# Reading a minibinder's interface with a phosphatidylinositol kinase

The target is a phosphatidylinositol kinase from the Bacteroidota/Chlorobiota group, possibly a single domain of it, and the binder is a 78-residue miniprotein. All structures and binding effects described here come from computation, and none has been measured.

Target sequence: MRQGKVFNNQIYVGLITQLDDGSFKFEYDDVYFTSENYSAISLTLPKNTRVYFSPVLFPFFFNMLSEGRNKLAQSRILKIDENDHFTFLIKTASTESIGAIRVEEV

Starting binder: QEYSYSEAREIIIESLKDLEKELAKGENPEEVRRLLRNFKKEIRYYRRQLRKGKKVPFYFSEEFAREAEEIAEKILNQ

Here is the predicted structure of the unmutated complex.
């Protein structure tokens, strides 16, 4: 089991987890979830429920990843299987600028 | 977990309709269009997984995903 903390504009959003069976869990932080001031991070992950499960990496996170030549270059430099999307996420999304979504390895 | 998702489809469709209303008001139209484009991208991802025979979250069927994408595209093309 591996986890990433999700931030939006320095605000803690929740946790993205790769479970031992290779499936995924996303859970909103309770404070983020109950606050009317914070929107869902994606229309596909509405704040009607706090916890989501998916057999594949959620597209919100998948769409943060590099594509094509950039992903291949990253896979070679970081020594990551290009199909290991979760490892890519936690290794490449931790350095996003202020005002963007980022994911920090736990 | 299936029961916790039971309303998600309805909420997603309502959110798209709310964004259509917001776009008609003219407040922050580029932010609204950005949200719709991101949504389309995410739905296309789920549709690709379904075409490959992969499992996706329970509340995304091919029929719902196609419908949701069509709604978002119609709003963006107005």
């Amino acid at each position: 089991m591996r986890q990433g903390k999700v931030f939006n504009n320095q605000i803690y959003v929740g946790l993205i987890t790769q479970l031992d069976d290779g499936s995924f869990k996303f859970e909103y932080d309770d404070v983020y979830f109950t606050s009317e001031n914070y929107s869902a991070i994606s229309l596909t992950l509405p704040k009607n429920t706090r916890v989501y499960f998916s057999p594949v990496l959620f597209p919100f996170f998948f769409n943060m990843l590099s594509e094509g030549r950039n992903k291949l270059a990253q896979s070679r430099i970081l020594k990551i299987d290009e199909n290991d999307h979760f490892t890519f996420l936690i290794k490449t999304a931790s350095t996003e600028s202020i005002g963007a979504i980022r994911v920090e390895e736990v | 977990q299936e029961y916790s998702y039971s309303e998600a489809r309805e909420i997603i469709i309502e959110s798209l309709k709310d964004l259509e209303k917001e776009l008609a008001k003219g407040e922050n139209p580029e932010e609204v269009r950005r949200l719709l484009r991101n949504f389309k991208k995410e739905i296309r991802y789920y549709r690709r997984q379904l075409r490959k025979g992969k499992k996706v979250p329970f509340y995304f069927s091919e029929e719902f995903a196609r419908e949701a994408e069509e709604i978002a595209e119609k709003i963006l093309n107005q």

The binder's second helix lies against target loops and the start of a target helix. In the middle, binder E42 hydrogen-bonds to target S42 and T44 and rests against T44, P59 and F60. A turn further on, binder Y45 lies against target V56, P59 and F62 and hydrogen-bonds to the backbone of L57. Binder F39, K41, Y46 and Q49 fill out this face.

From the first helix, binder Y5 and I11 reach the target stretch between P46 and F53. A binder loop adds K55, P57, Y59 and F60. Both chains have an F60, so target residues are always identified as such, and all others belong to the binder. Each design makes one or more replacements in the incumbent, the best design so far.

## 1. Y5H+L35A

Y5 lies against target T49 and Y52 and hydrogen-bonds to the backbone of target F53, while L35 grazes target L43. The pair is predicted to destabilize the complex severely, and the starting design remains the incumbent. No reliable binding pose emerges. Both new side chains offer less nonpolar surface, which may matter, but their effects cannot be separated.

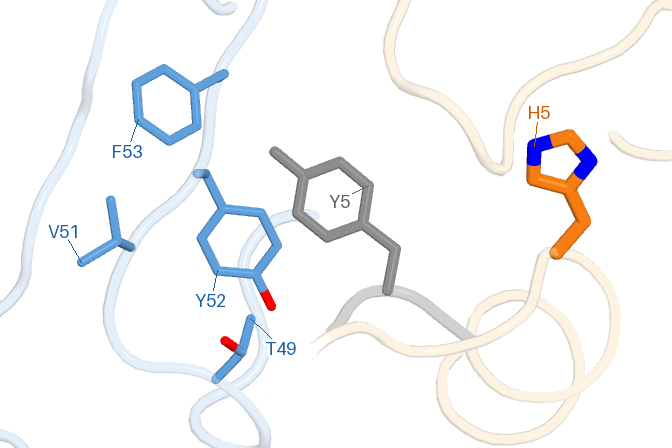
Y5H is overlaid on the earlier pose, with the old side chain gray, the new one orange, and target T49, V51, Y52 and F53 blue. The close-ups each come from a single predicted structure, whose polar contacts are dashed; only those that persist from model to model count as bonds in the text.

## 2. E42P+K55Y+F60Y

E42 makes the central hydrogen bonds to target S42 and T44. In the loop, K55 rests on target P55 and F60 on target T44. The prediction is a strongly destabilized complex, with no dependable placement of the binder. Proline removes the carboxylate and tends to disrupt helices, so it is a reasonable suspect, although the two tyrosines may contribute.

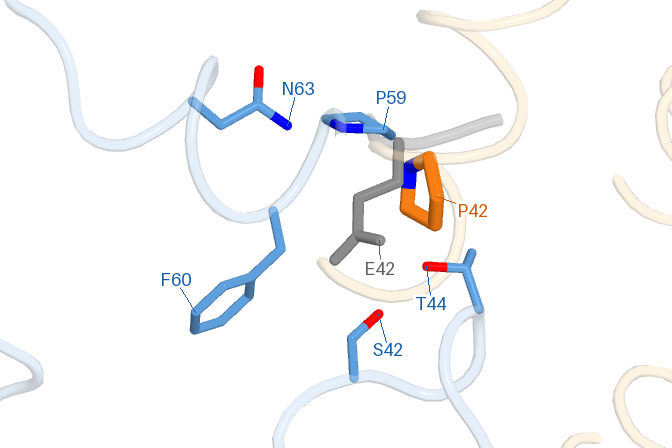
E42P is laid onto the earlier pose beside target S42, T44, P59 and F60.

## 3. E42Q

The glutamate that bonds to target S42 and T44 becomes an amide of nearly the same shape. This alone is predicted to destabilize the complex greatly, leaving the pose uncertain. Glutamine loses the charge and exchanges one accepting oxygen for a donating NH2 group. The likely lesson is that the target's serine and threonine favor a carboxylate partner.

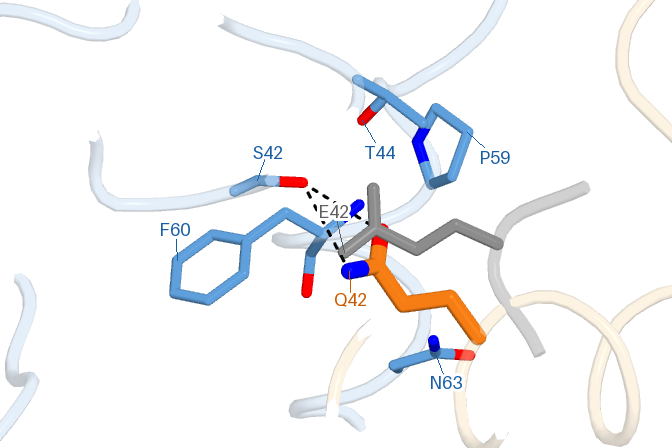
E42Q appears among target S42, T44, P59, F60 and N63.

## 4. Q1S

Q1, at the binder's amino terminus, only brushes target F53. Shortening it to serine is predicted to destabilize the complex sharply, and no trustworthy pose results. Such a marginal contact does not explain so large a loss.

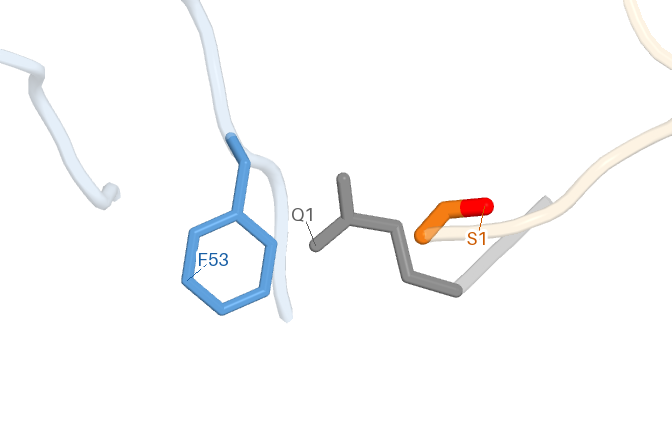
Q1S is shown with target F53.

## 5. K25R

K25 sits in the first helix without a consistent target contact, and arginine keeps its positive charge. The complex is predicted to be heavily destabilized, with the binder's position unresolved. The contacts offer no explanation.

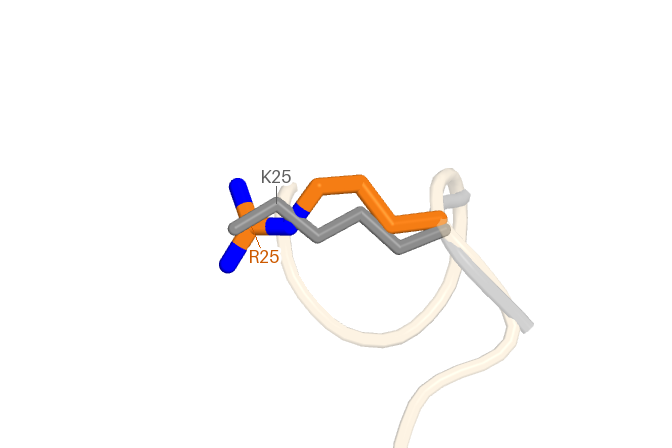
K25R is overlaid on the earlier pose, with no target residue near enough to draw.

## 6. L35T

L35, in the second helix, lightly touches target L43. Threonine here is predicted to destabilize the complex by a wide margin, and it yields no reliable pose. Being shorter, more polar and branched near the backbone, it may weaken the helix or its packing within the binder.

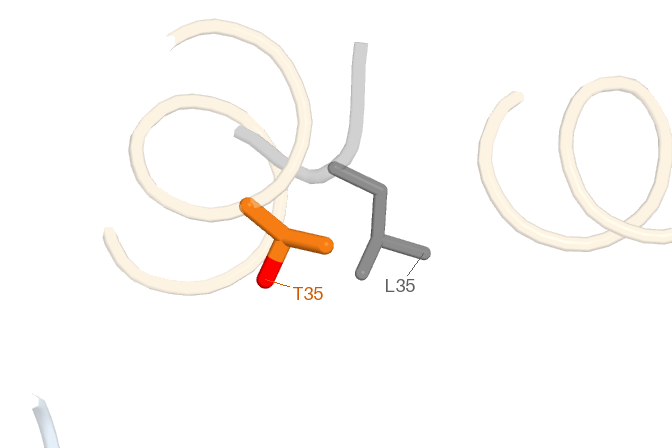
L35T is shown with no target residue within drawing range.

## 7. Q1M+I11V+F60L

Q1 grazes target F53, I11 rests on target P46 and N48, and F60 meets target T44. Together the replacements are predicted to destabilize the complex, so the starting design stays.

V11 keeps both partners, and L19 gains a contact with target L43, but neither M1 nor L60 holds onto the target. Losing the contact at position 60 is a plausible cost, though this design does not isolate it.

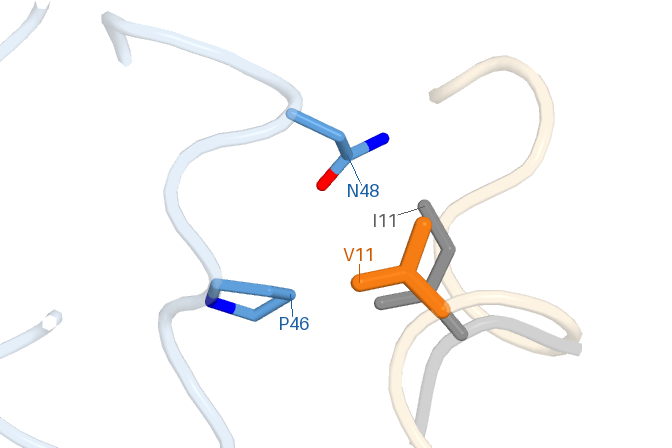
I11V sits beside target P46 and N48.

## 8. Y5V+E42H

Both original residues make hydrogen bonds, Y5 to the backbone of target F53 and E42 to target S42 and T44. A large destabilization of the complex is predicted, and the pose is too uncertain to read. Histidine has neither the shape nor the negative charge of glutamate, which could be enough given E42Q. The valine's share is unknown.

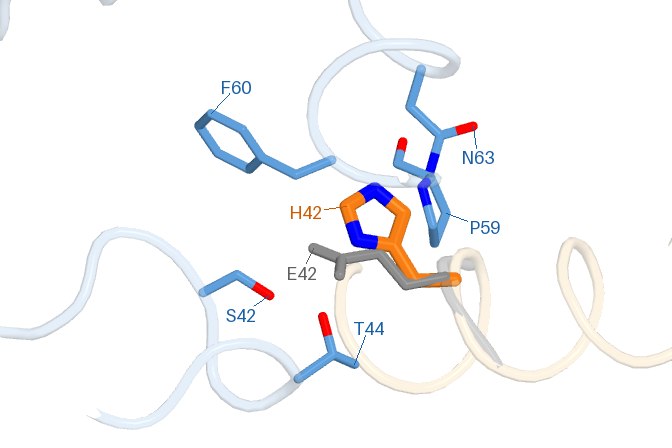
E42H is placed on the earlier pose near target S42, T44, P59 and F60.

## 9. N38Q

N38 lies one helical turn before E42 and has no regular partner on the target. Glutamine carries the same amide one methylene further out. The replacement is predicted to stabilize the complex, and this design becomes the incumbent.

Q38 just reaches target I41, S42 and F60, so the extra length may help by extending the central patch. Meanwhile Y5 loses its contacts with target T49 and Y52 and its hydrogen bond to target F53, which suggests that these are dispensable.

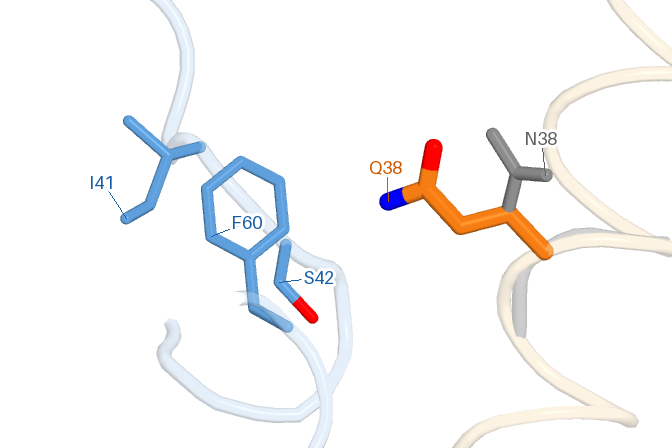
N38Q is drawn with target I41, S42 and F60.

## 10. E2A+K41N+Y46F

E2 has no lasting target contact, K41 lies against target N63, and Y46 rests on target P59. This combination is predicted to destabilize the complex severely and is dropped.

A2 stays uninvolved, F46 still meets target P59, and N41 only skims target N63. The shorter reach at position 41 is the visible change and may be part of the cost, but the lost tyrosine hydroxyl or the charge at position 2 could also count.

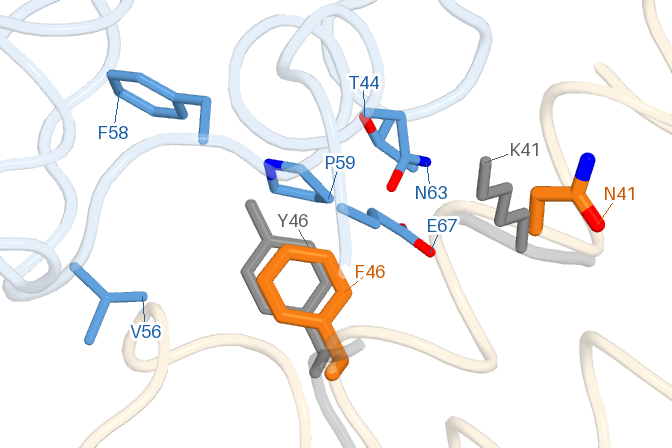
Y46F and K41N are shown with nearby target residues, including V56, P59 and N63.

## 11. Y5N+A8I+F60M

In the incumbent, Y5 no longer engages the target, A8 brushes target N48, and F60 rests on target T44. These three replacements are predicted to stabilize the complex, and all are carried forward with N38Q.

I8 lightly touches target P46, N48, T49 and Y52, while N5 makes no steady contact. M60 preserves the contact with target T44 that leucine lacks in design 7. A larger hydrophobic side chain at position 8 may fill space along the target loop, though the gain belongs to the set as a whole.

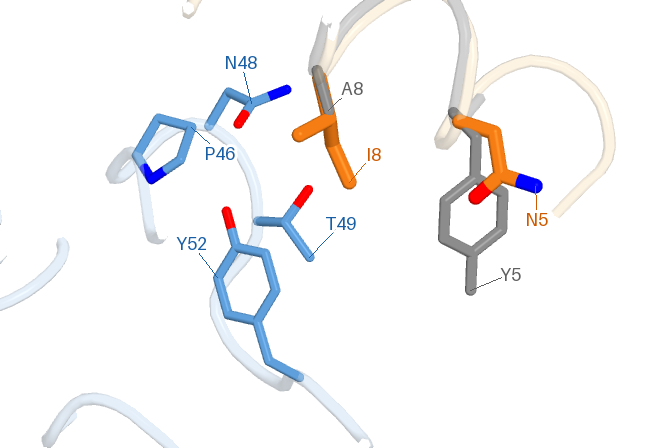
A8I and Y5N appear alongside target P46, N48, T49 and Y52.

## 12. E7R+E42P+K55R

E7 grazes target N48, E42 still bonds to target S42 and T44, and K55 leans on target P55. The design is predicted to destabilize the complex greatly, and the binder cannot be placed with confidence. As in design 2, proline probably costs both hydrogen bonds and helix regularity, with the arginines' effects unresolved.

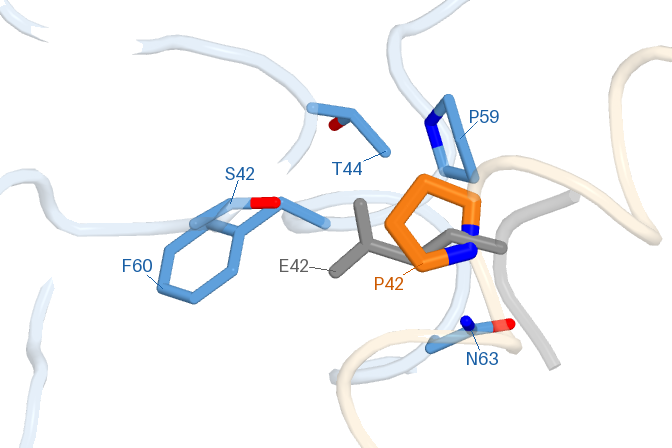
E42P is superimposed on the earlier pose among target S42, T44, P59 and F60.

## 13. E7D+E42M+P57A

These replacements involve E7's light touch on target N48, E42's bonds to target S42 and T44, and P57's contact with target S54. The predicted result is a much less stable complex without a dependable pose. Methionine has roughly glutamate's reach but cannot reproduce its hydrogen bonding, a likely source of the loss. Removing P57 might also loosen the binder loop.

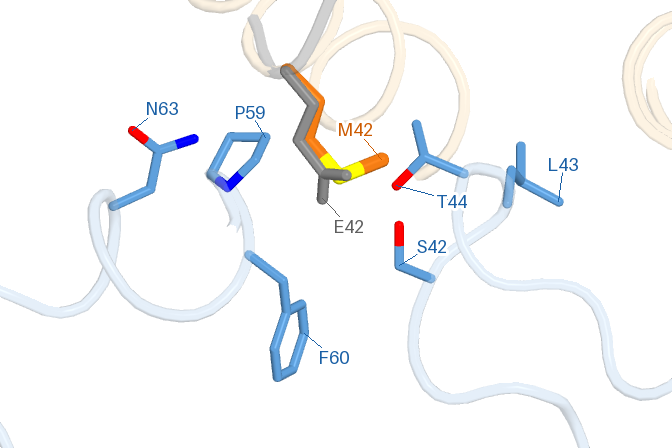
E42M is laid onto the earlier pose near target S42, L43, T44 and P59.

## 14. I43R+Y46L+V56L

I43 and V56 make glancing contacts with target T44 and P55, respectively, while Y46 sits on target P59. Changing all three is predicted to destabilize the complex strongly.

The binder shifts. L46 still meets target P59, but R43 and L56 have no steady partners. K55 leaves target P55, and K54 settles against target V56. A charged residue at a formerly hydrophobic position could disturb how helix and loop fit together, as could the loss of the aromatic ring.

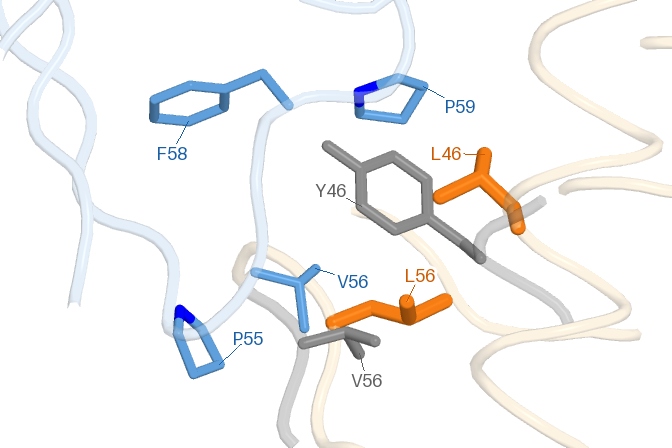
Y46L and V56L are drawn with target P55, V56, F58 and P59.

## 15. I11V+F58G

I11 lies against target P46 and N48, whereas F58, in the binder loop, has no consistent target contact. The pair is predicted to stabilize the complex, and both replacements join the incumbent.

V11 retains the same partners and G58 gains none, so the contacts do not explain the improvement. Glycine might let the loop adopt a more favorable backbone shape. I11V also appears in the unfavorable design 7, a reminder that a combination says little about any one member.

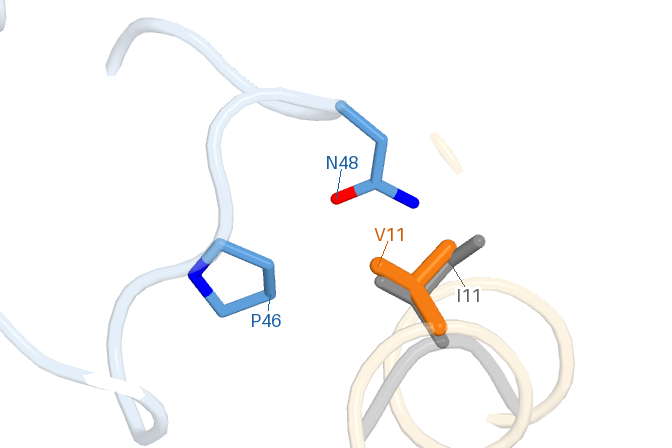
I11V is shown next to target P46 and N48.

## 16. S4L+L35K

S4 has no regular target partner, and L35 skims target L43. The replacements are predicted to leave the complex about as stable as before, so the incumbent stands.

L4 brushes target T49, and K35 keeps the light touch on target L43. Lysine's long, helix-friendly side chain may substitute for leucine better than threonine does, although the surrounding sequence has also changed since design 6.

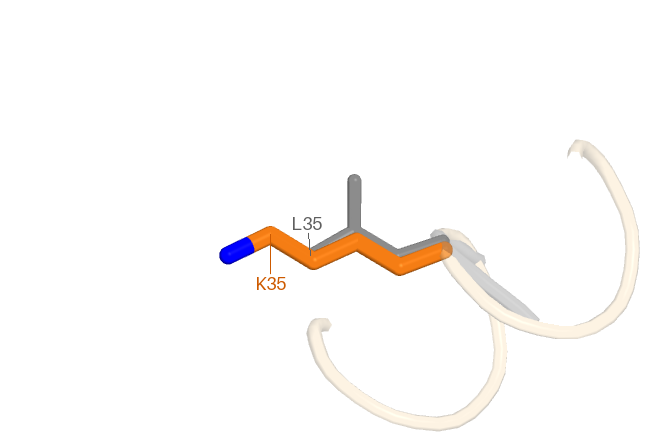
L35K appears with no target residue close enough to include.

## 17. S4L+K55P

S4 again starts without a steady contact, and K55 rests on target P55. The predicted stability of the complex is essentially unchanged, and neither replacement is kept.

L4 grazes target T49, and the new proline still lies against target P55, while M60 loses its contact with target T44. Position 55 appears to supply nonpolar contact without needing a charge, though small gains and losses could be cancelling.

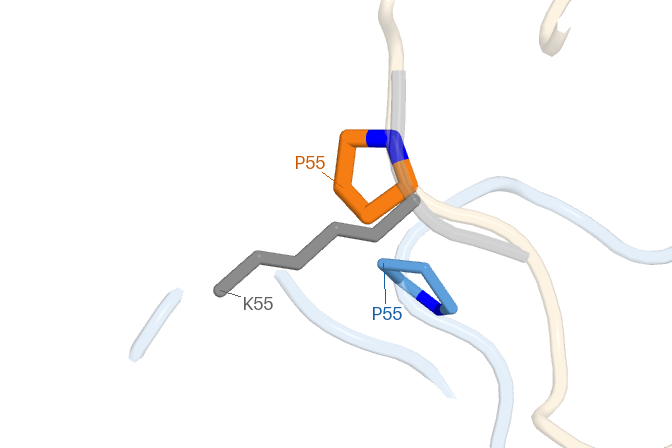
The binder's K55P is drawn beside the target's P55.

## 18. L16T+L19F+Y45H

L16 and L19 both lightly touch target L43. Y45 covers target V56, P59 and F62 and hydrogen-bonds to the backbone of target L57. This set is predicted to destabilize the complex and is not adopted.

T16 still grazes target L43, F19 meets it more fully, and Q38 settles onto target F60. H45 keeps target P59 and F62 but loses target V56 and the hydrogen bond. Histidine is probably too short to do all of tyrosine's work, and that loss may outweigh the added contacts.

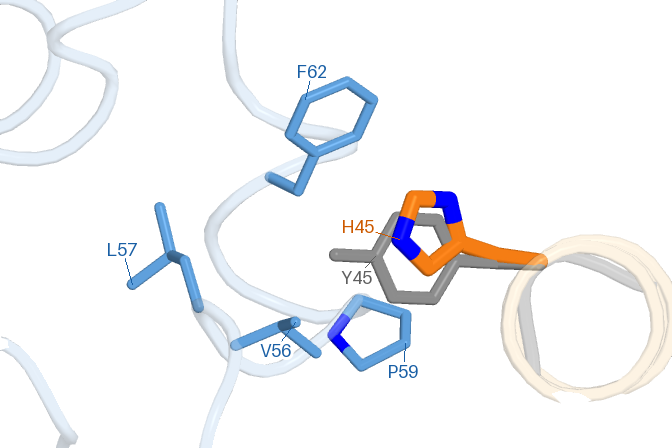
Y45H is shown among target V56, L57, P59 and F62.

## 19. E42R+P57A

E42 bonds to target S42 and T44, and P57 lies against target S54. The two replacements are predicted to destabilize the complex severely, giving no reliable pose and leaving the incumbent in place. Arginine reverses the charge and adds bulk where even glutamine is disfavored, so it is the likelier cause. P57A is never tested alone.

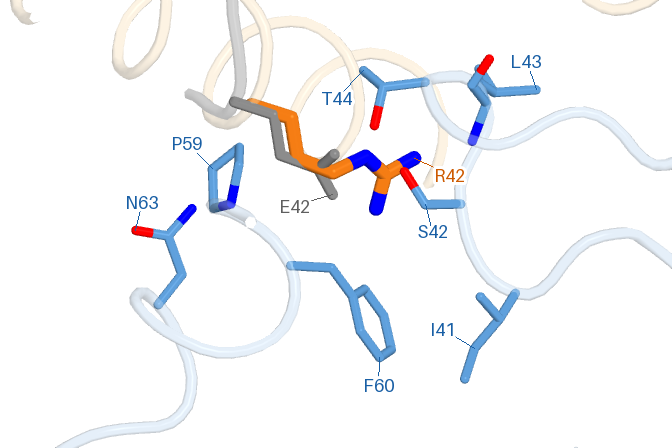
E42R is overlaid on the earlier pose near target S42, T44, P59 and F60.

## The final design

The best design overall is design 15, which differs from the start by Y5N+A8I+I11V+N38Q+F58G+F60M. Together these replacements are predicted to stabilize the complex greatly, and the interface is modelled with confidence.

Final binder: QEYSNSEIREVIIESLKDLEKELAKGENPEEVRRLLRQFKKEIRYYRRQLRKGKKVPGYMSEEFAREAEEIAEKILNQ

The main contacts of the second helix and the loop persist, while those near the amino terminus are rearranged. The contacts of Y5 are gone, Y3 rests on target N48, and I8 and I12 join V11 around target P46.

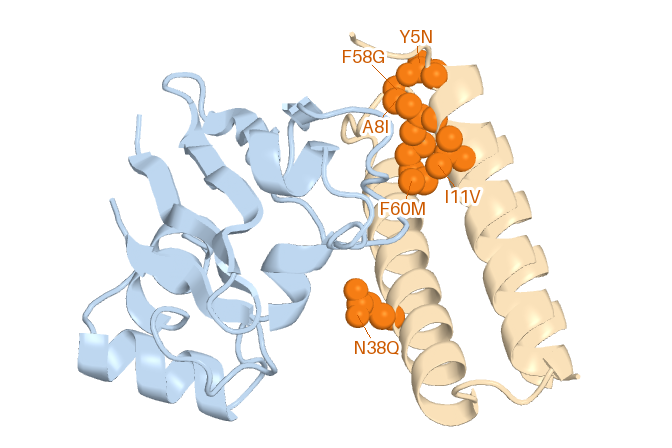
The final complex shows the target in pale blue and the binder in pale orange, with side chains that differ from the start as orange spheres.

## What this target wants from a binder

Above all, the predictions favor glutamate at binder position 42, hydrogen-bonded to target S42 and T44. Every design that replaces it fares far worse, including the lone change to glutamine. They also favor tyrosine at 45, apparently because it covers target V56, P59 and F62 while reaching the backbone of target L57. Glutamine at 38 is the one improvement isolated by a single replacement.

Around this center, the favored design keeps F39 on target L43 and T44, K41 on target N63, Y46 on target P59 and Q49 on target V56. Branched hydrophobic side chains at 8, 11 and 12 gather around target P46. In the loop, P57 meets target S54, Y59 bonds to the backbone of target T44, and M60 lies against that same threonine. Lysine or proline at 55 can cover target P55. These preferences are less certain, since they rest on combined replacements or on contacts alone.

The predictions argue against losing the carboxylate at 42 or placing threonine at 35 and, more tentatively, against shortening the side chains at 41, 45 and 46 or putting a charge at 43. They also disfavor Q1S and K25R, so a position with little or no target contact cannot be assumed free to change.